A phenylalanine on one of the target's helices marked out this site, offering a nonpolar ring among polar neighbours. The target was a DUF5085 family protein from Lactobacillaceae, and the binder was a nanobody.

Target sequence: MVGYEQAITEKNVIEYKCIADMDMMNEAFQDFAQTIKDAGYTPVKSIFYANGGEIDQTENIPLQIFVPVAEDYHGKLPENFIYRSYFQIRHLLSVRVKGMTNLDFARGLEKLGQAVLETGDLEDPNTPTFFVFHELNGEIYTDISVGLQRRWED

Starting nanobody: QVQLVESGGGSVQAGGSLRLSCAASGSISSIKYYAWFRQAPGKGREGVAVIGDNPIYFDAVKGRFTISQDNAKNTLYLQMNSLKPEDTAMYYCAADKALFLIPGGWFLDVMDYWGQGTQVTVSS

Predicted structure:
């Protein structure tokens, strides 16, 4: 299933930016989650993240990690943590895949690449690839999104 | 505060079954998720199964393990069937208000409350 003109919209989001190798991403997620809890914030949804790297890049990947929290800003966060009262990214082309393994992601990215070609639009190089996880009735789904460049508006 | 106490660990031969229990007490009204984690010798701690409204399982145990809870007794269970030597680990009960999912089908081990663990040993 391909979703056109999708958006990610969240309130009270804490964002962390880092550079990570592919095999260190889970450590980065672990440190992020622990830091958020230690700072006194309460996650209300799972994390989601953005990969700013090139296709097939496995080292020095620009990574952004996000979590919506219950609280308004109430204290300083460590360096490279950013509190946003409102987070939105629009003009996304999205696919939903079942699961959250690297194989599941690869199949989703293949579908996304085909869908981008079918739109006739160019992928926005300034929008990283977003990964958003969902649980529905005991099944895990991943929404994988890329940005499209705005084409000529009517 | 929340206290979690595991029981039911032990040694079994491959193909056998064990049932782990975790008794929860204290200020449990805010807990939304209960989970089992395990740590094999020389490895990091990994999620096994979590239950909130619905159970979620790590792929290696799907179809063999069943997580359940008895709300009347504030007790979490892990039924482990068709045990394999690679299931040998210290098994931990955990609880939290939130659950963190990550790539590769793992659950982060940043839960607020943890038990002391119960050893499961599966011999070939």
């Amino acid at each position: 299933m391909v979703g056109y003109e999708q958006a990610i919209t969240e309130k009270n989001v804490i964002e962390y930016k880092c550079i990570a190798d592919m095999d260190m991403m889970n450590e980065a997620f672990q440190d992020f989650a622990q830091t958020i809890k230690d700072a006194g914030y309460t996650p209300v949804k799972s994390i989601f993240y953005a990969n700013g790297g090139e296709i097939d890049q496995t080292e020095n990947i620009p990574l952004q990690i996000f979590v919506p929290v219950a609280e308004d800003y109430h204290g300083k966060l460590p360096e490279n943590f950013i509190y946003r009262s409102y987070f939105q990214i629009r003009h996304l082309l999205s696919v939903r895949v079942k699961g959250m393994t690297n194989l599941d992601f690869a199949r989703g990215l293949e579908k996304l690449g085909q869908a981008v070609l079918e739109t006739g639009d160019l992928e926005d190089p300034n929008t990283p690839t977003f990964f958003v996880f969902h649980e529905l009735n005991g099944e895990i789904y991943t929404d994988i999104s890329v940005g499209l460049q705005r084409r000529w508006e009517d | 505060q929340v206290q979690l106490v595991e029981s039911g660990g032990g040694s079994v031969q491959a193909g056998g079954s064990l049932r782990l229990s975790c008794a929860a007490s204290g200020s449990i009204s805010s807990i939304k998720y209960y989970a089992w984690f395990r740590q094999a010798p020389g490895k990091g701690r990994e999620g096994v199964a979590v239950i909130g409204d619905n159970p979620i399982y790590f792929d290696a145990v799907k179809g063999r393990f069943t997580i359940s809870q008895d709300n009347a007794k504030n007790t979490l269970y892990l039924q482990m069937n068709s045990l394999k030597p690679e299931d040998t680990a210290m098994y931990y009960c955990a609880a939290d208000k939130a659950l963190f999912l990550i790539p590769g089908g793992w659950f982060l081990d940043v839960m607020d409350y943890w038990g002391q663990g119960t050893q499961v040993t599966v011999s070939s």

All structures and binding outcomes here were predicted by computation, not measured. Numbering runs sequentially along each chain, not by an antibody scheme, and substitutions always refer to the binder.

That phenylalanine, F29, initially met I102, P103 and L108 of the binder's CDR3 loop. The same loop's D96 and D112 formed salt bridges with target K37, while CDR2 rested on target E135, N137 and I140.

Against the starting design, the first candidate, I102V+D109V, likely lost on binding. The shorter V102 kept target F29 and I47 but no longer reached N26. Valine at 109 rested against target Q30, where aspartate had made a hydrogen bond. Either loss could have mattered.

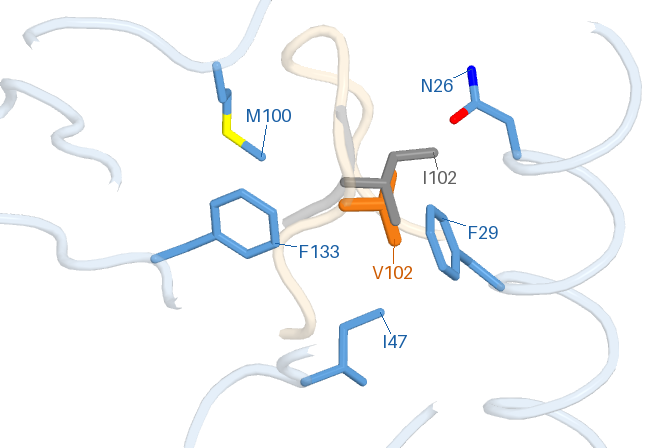
I102V, with the old side chain gray, the new one orange, and target residues including N26, F29 and I47 blue. Only one of the repeated predictions is pictured each time, with dashes for its possible hydrogen bonds; the text follows the consensus of the predictions, so the two can differ.

As for D109E+V110N, the binder ended up binding worse in the prediction. It could not be placed reliably, so its new contacts were unknown. V110 had covered target A33 and Q34, a helix surface that may suit asparagine poorly.

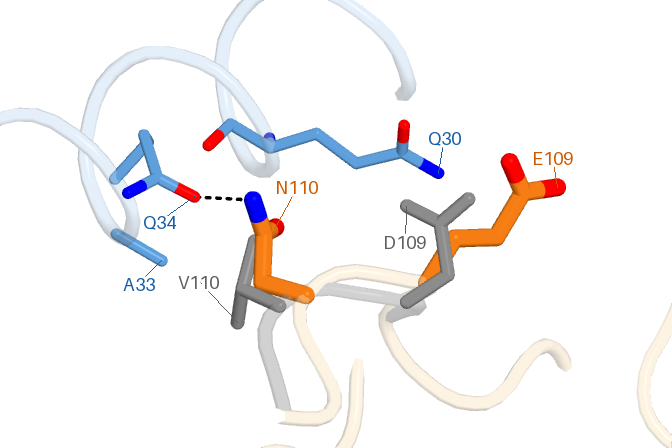
D109E+V110N beside target Q30, A33 and Q34.

P103N+V110L made predicted binding weaker, again without a trustworthy arrangement of the complex. P103 had nestled among target F29, Y49, F105 and F133. A polar amide plausibly fitted these aromatic rings less well than proline, though V110L may have contributed.

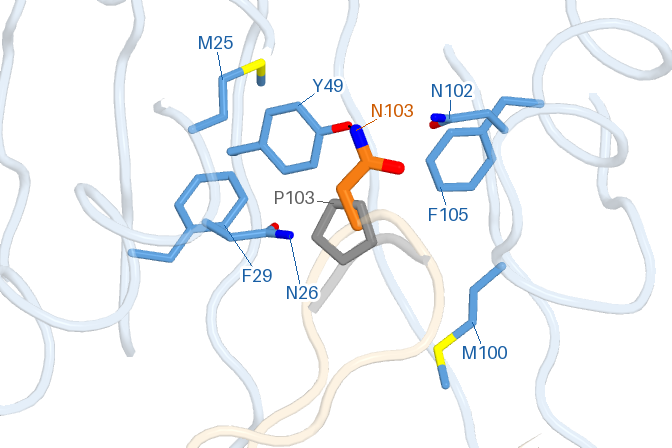
P103N with target F29, Y49 and F105.

Relative to the starting design, A98V was likely beneficial for binding. Alanine had touched only target P43, whereas valine extended along that loop to V44 and K45, and binder L101 gained target F133. The branched side chain probably filled spare room. This became the best design so far.

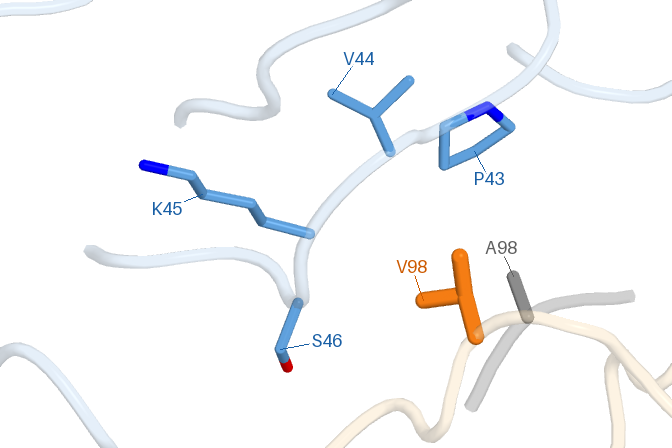
A98V along target P43, V44, K45 and S46.

Applied to the best design so far, P103G was predicted to disfavor binding. Glycine gave up proline's aromatic packing and a backbone hydrogen bond to target N26, leaving only glancing contacts. Made alone, this substitution showed that proline mattered, presumably by filling the pocket, stiffening the loop, or both.

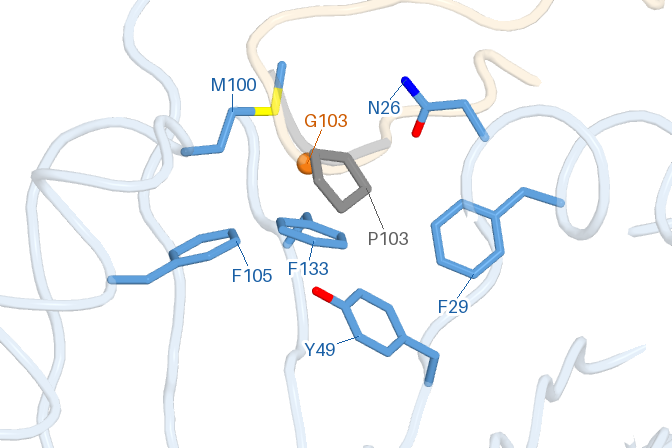
P103G among target F29, Y49, F105 and F133.

Against the A98V design, G105I+D109N likely lost on binding. Isoleucine merely brushed target N26, as glycine had brushed M100, and asparagine dropped the hydrogen bonds to target Q30. Although binder W106 gained target M100, binder L108 and V110 came away from target F29 and A33, suggesting a looser fit along the helix.

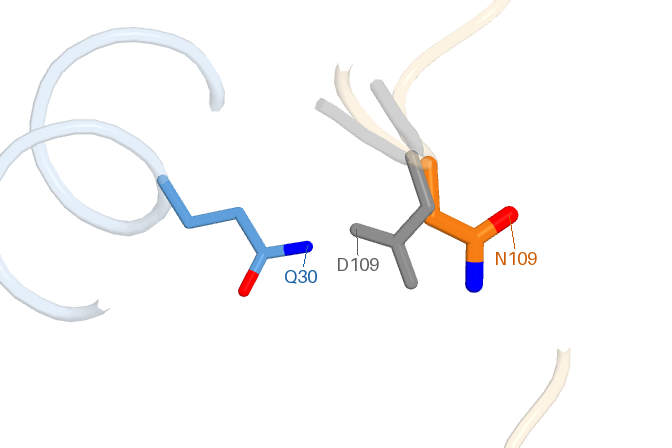
D109N next to target Q30.

With I102A+D109A, the binder ended up with better predicted binding, and both alanines were carried forward. Locally, contacts shrank: A102 lost isoleucine's close fit against target N26, F29 and I47, and A109 kept only the backbone hydrogen bond to target Q30. Elsewhere, binder Y33 gained a hydrogen bond to target E135, binder N54 gained one to the backbone of target N137, and binder V110 met target K37. Smaller side chains perhaps let the nanobody settle differently, but neither substitution could be credited alone.

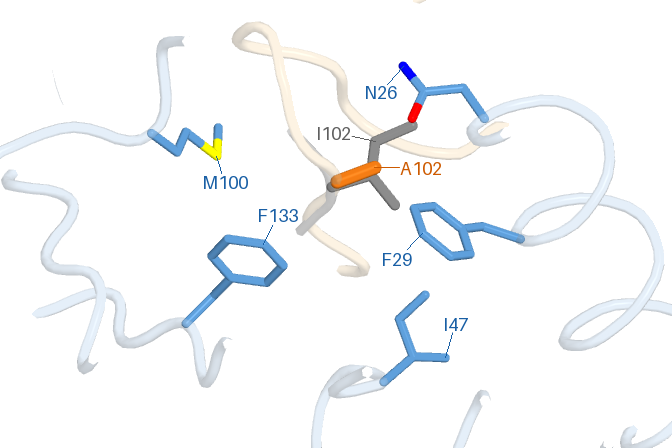
I102A with target N26, F29 and I47.

F100Q+F107L made modelled binding stronger, and the pair joined the best design so far. F100 had lain against target A33, K37, P43 and I47. Glutamine instead hydrogen-bonded to the backbone of target K45 and I47 while lying along S46 and I47; an amide can satisfy backbone groups as a phenyl ring cannot. Binder L99 took over L101's backbone bond to target S46 and gained target E135, although the bond to target N137 and L101's contact with target F133 disappeared. Position 107 had no lasting contact before or after, but its contribution was never separated.

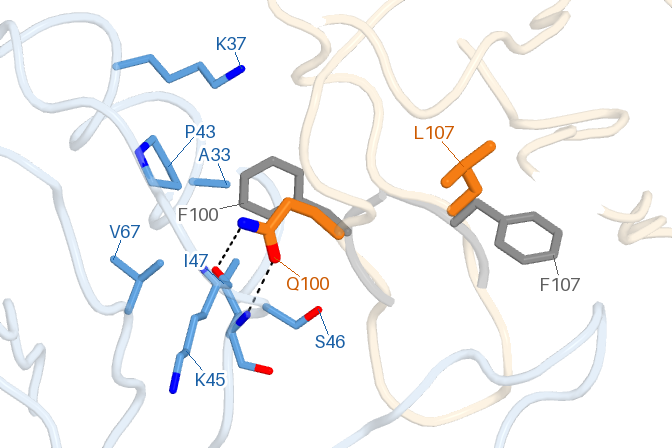
F100Q+F107L with target K37, P43, K45, S46 and I47.

Relative to that new design, Q100F+L101V was likely detrimental to binding. The restored ring met target K37, P43 and I47 but forfeited glutamine's hydrogen bonds. V101 kept target M100 and traded I140 for F133. This was consistent with a preference for glutamine, without isolating it.

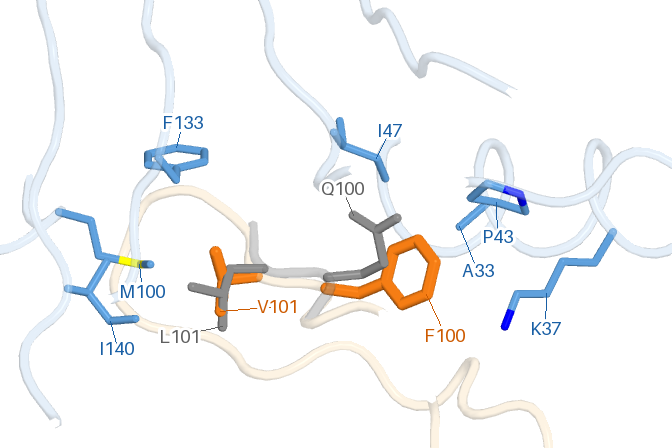
Q100F+L101V with target P43, I47, M100 and I140.

Applied to the best design so far, P55M+G104F disfavored binding in the model. Position 55 still only grazed target G138. F104 retained the backbone bond to target M100 and added target M22, M25, N102 and F105. Other contacts shifted both ways, with binder I56 losing target I140 and binder L99 losing target E135. The contacts did not clearly explain the result.

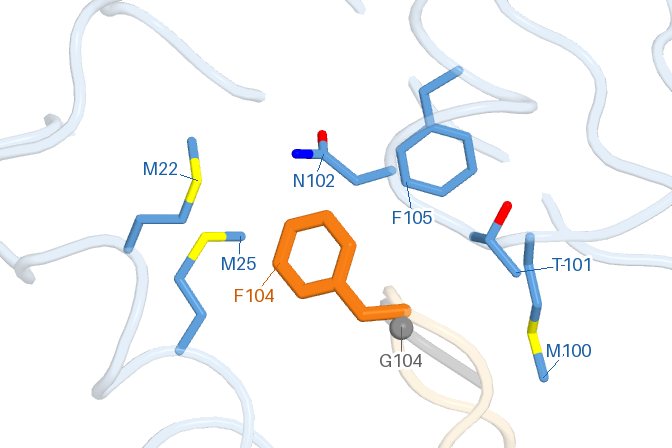
G104F among target M22, M25, M100 and F105.

Against the best design so far, V98W likely lost on binding. Tryptophan kept valine's contacts with target V44 and K45 and added a hydrogen bond to the backbone of P43, so no lost contact accounted for the outcome. Since valine had also beaten alanine, an intermediate size seemed to fit best.

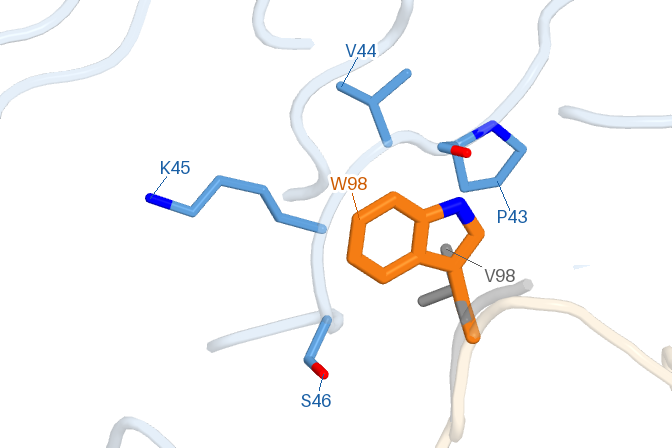
V98W along target P43, V44 and K45.

As for N54Q+V110T, the binder was expected to bind about as well as before, and the pair was not kept. Q54 leaned on target N137 just as asparagine had. T110 preserved valine's contact with target A33, adding Q34 and a backbone hydrogen bond to K37.

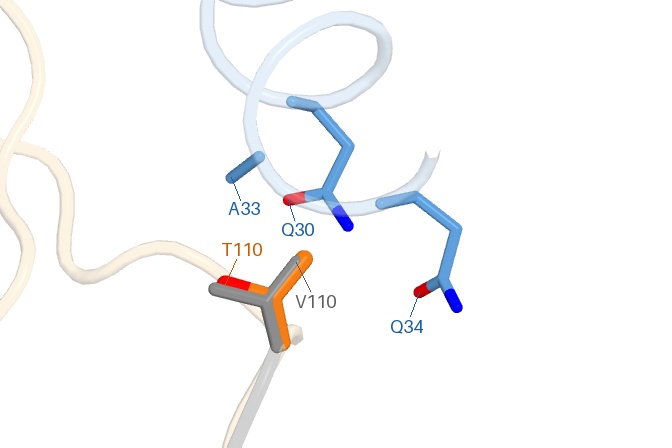
V110T beside target Q30, A33 and Q34.

V110T alone made predicted binding no different to speak of, and valine stayed. The same added contacts with target Q34 and K37 appeared. Threonine resembles valine in shape, which probably explained why it was tolerated.

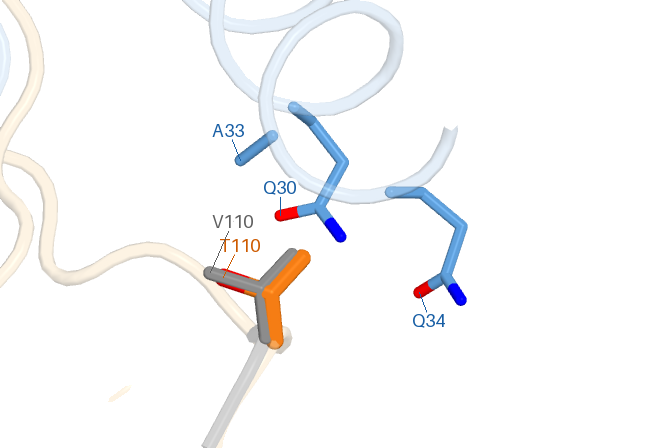
V110T with target Q30, A33 and Q34.

Relative to the best design so far, L99T was likely very detrimental to binding. Leucine had rested against target E135 and bonded through its backbone to target S46, whereas threonine scarcely reached S46. Binder Y33 also lost its hydrogen bond to target E135. Leucine thus appeared to brace CDR1 and CDR3 contacts together.

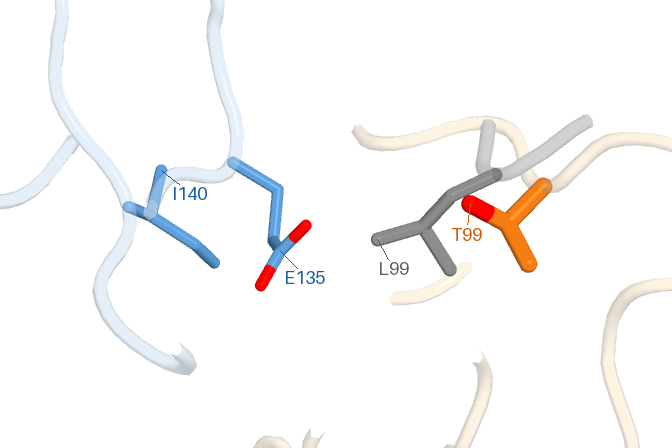
L99T near target E135 and I140.

Applied to the best design so far, L101V+P103G was computed to disfavor binding. V101 again exchanged target I140 for F133, and it took the bond to target S46 from binder L99. G103 gained a backbone bond to target N26 but vacated the aromatic pocket. New hydrogen bonds apparently did not make up for that packing, in line with P103G alone.

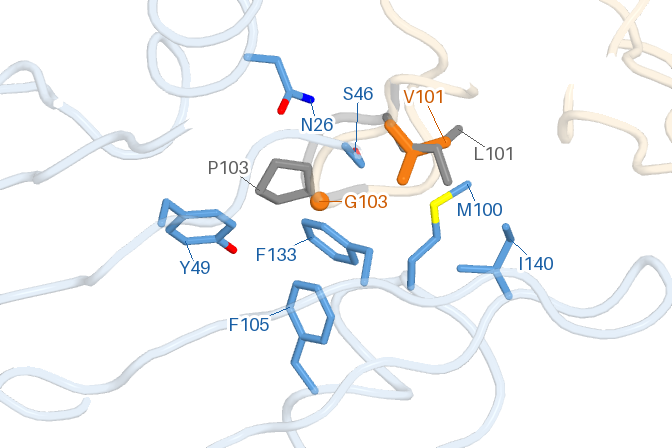
L101V+P103G with target S46, Y49, F105, F133 and I140.

Against the best design so far, L99Q+V110D likely lost heavily on binding. No dependable placement emerged for this candidate. The nonpolar side chains that had met target E135 and A33 became polar or charged. The result echoed L99T, although the aspartate may have shared the blame.

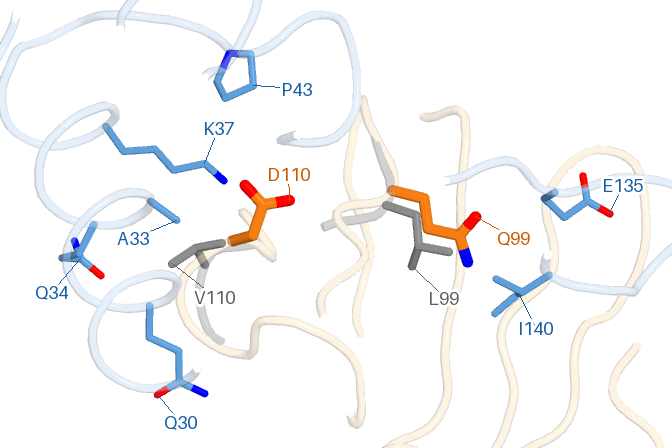
L99Q+V110D with target A33, Q34, K37 and E135.

With P55L+A102G, the binder ended up binding worse in the model. Position 55 remained marginal at target G138, while glycine lost the packing on target F29 that alanine made in the best design so far. Binder P103 gained a backbone bond to target N26, but binder I56, L99 and P103 lost target I140, E135 and F105, respectively. Both substitutions add backbone freedom, which may have loosened the loops.

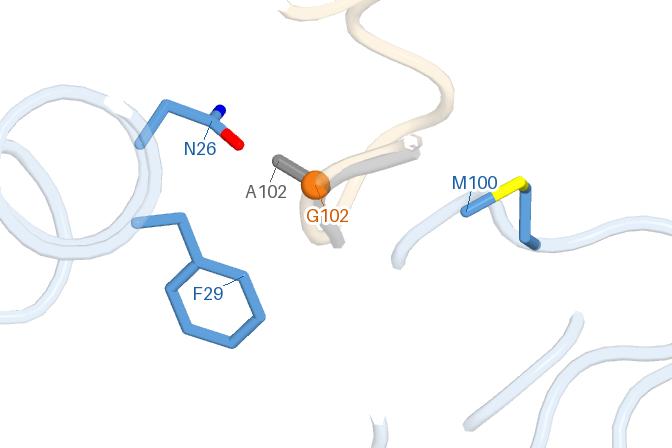
A102G near target N26, F29 and M100.

The best design overall carried A98V+F100Q+I102A+F107L+D109A. It was predicted to bind far better than the start, with a confidently modelled interface.

Final nanobody: QVQLVESGGGSVQAGGSLRLSCAASGSISSIKYYAWFRQAPGKGREGVAVIGDNPIYFDAVKGRFTISQDNAKNTLYLQMNSLKPEDTAMYYCAADKVLQLAPGGWLLAVMDYWGQGTQVTVSS

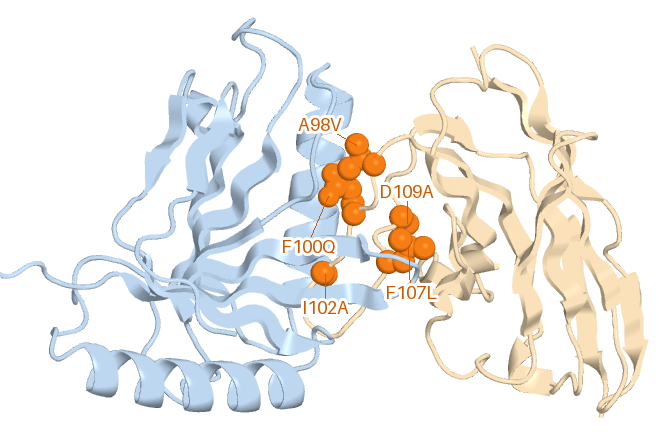
The whole final complex, with the target pale blue, the binder pale orange, and side chains that differ from the start as orange spheres.

The predictions favored an interface carried mainly by CDR3. They preferred a medium-sized valine at binder position 98 against target V44 and K45, leucine at 99 against target E135, and proline at 103 in the aromatic pocket beside target F29. On evidence from paired substitutions, they also favored glutamine at 100 to bond with the target backbone, leucine at 101, glycine at 104, and small alanines at 102 and 109. Position 110 accepted valine or threonine against target A33.

The clearest things to avoid were a polar replacement for binder L99, removal of the P103 ring, and a very bulky residue at 98. Extra contact alone did not ensure better predicted binding: large aromatic rings at 98 and 104 touched more of the target, yet both candidates fell behind.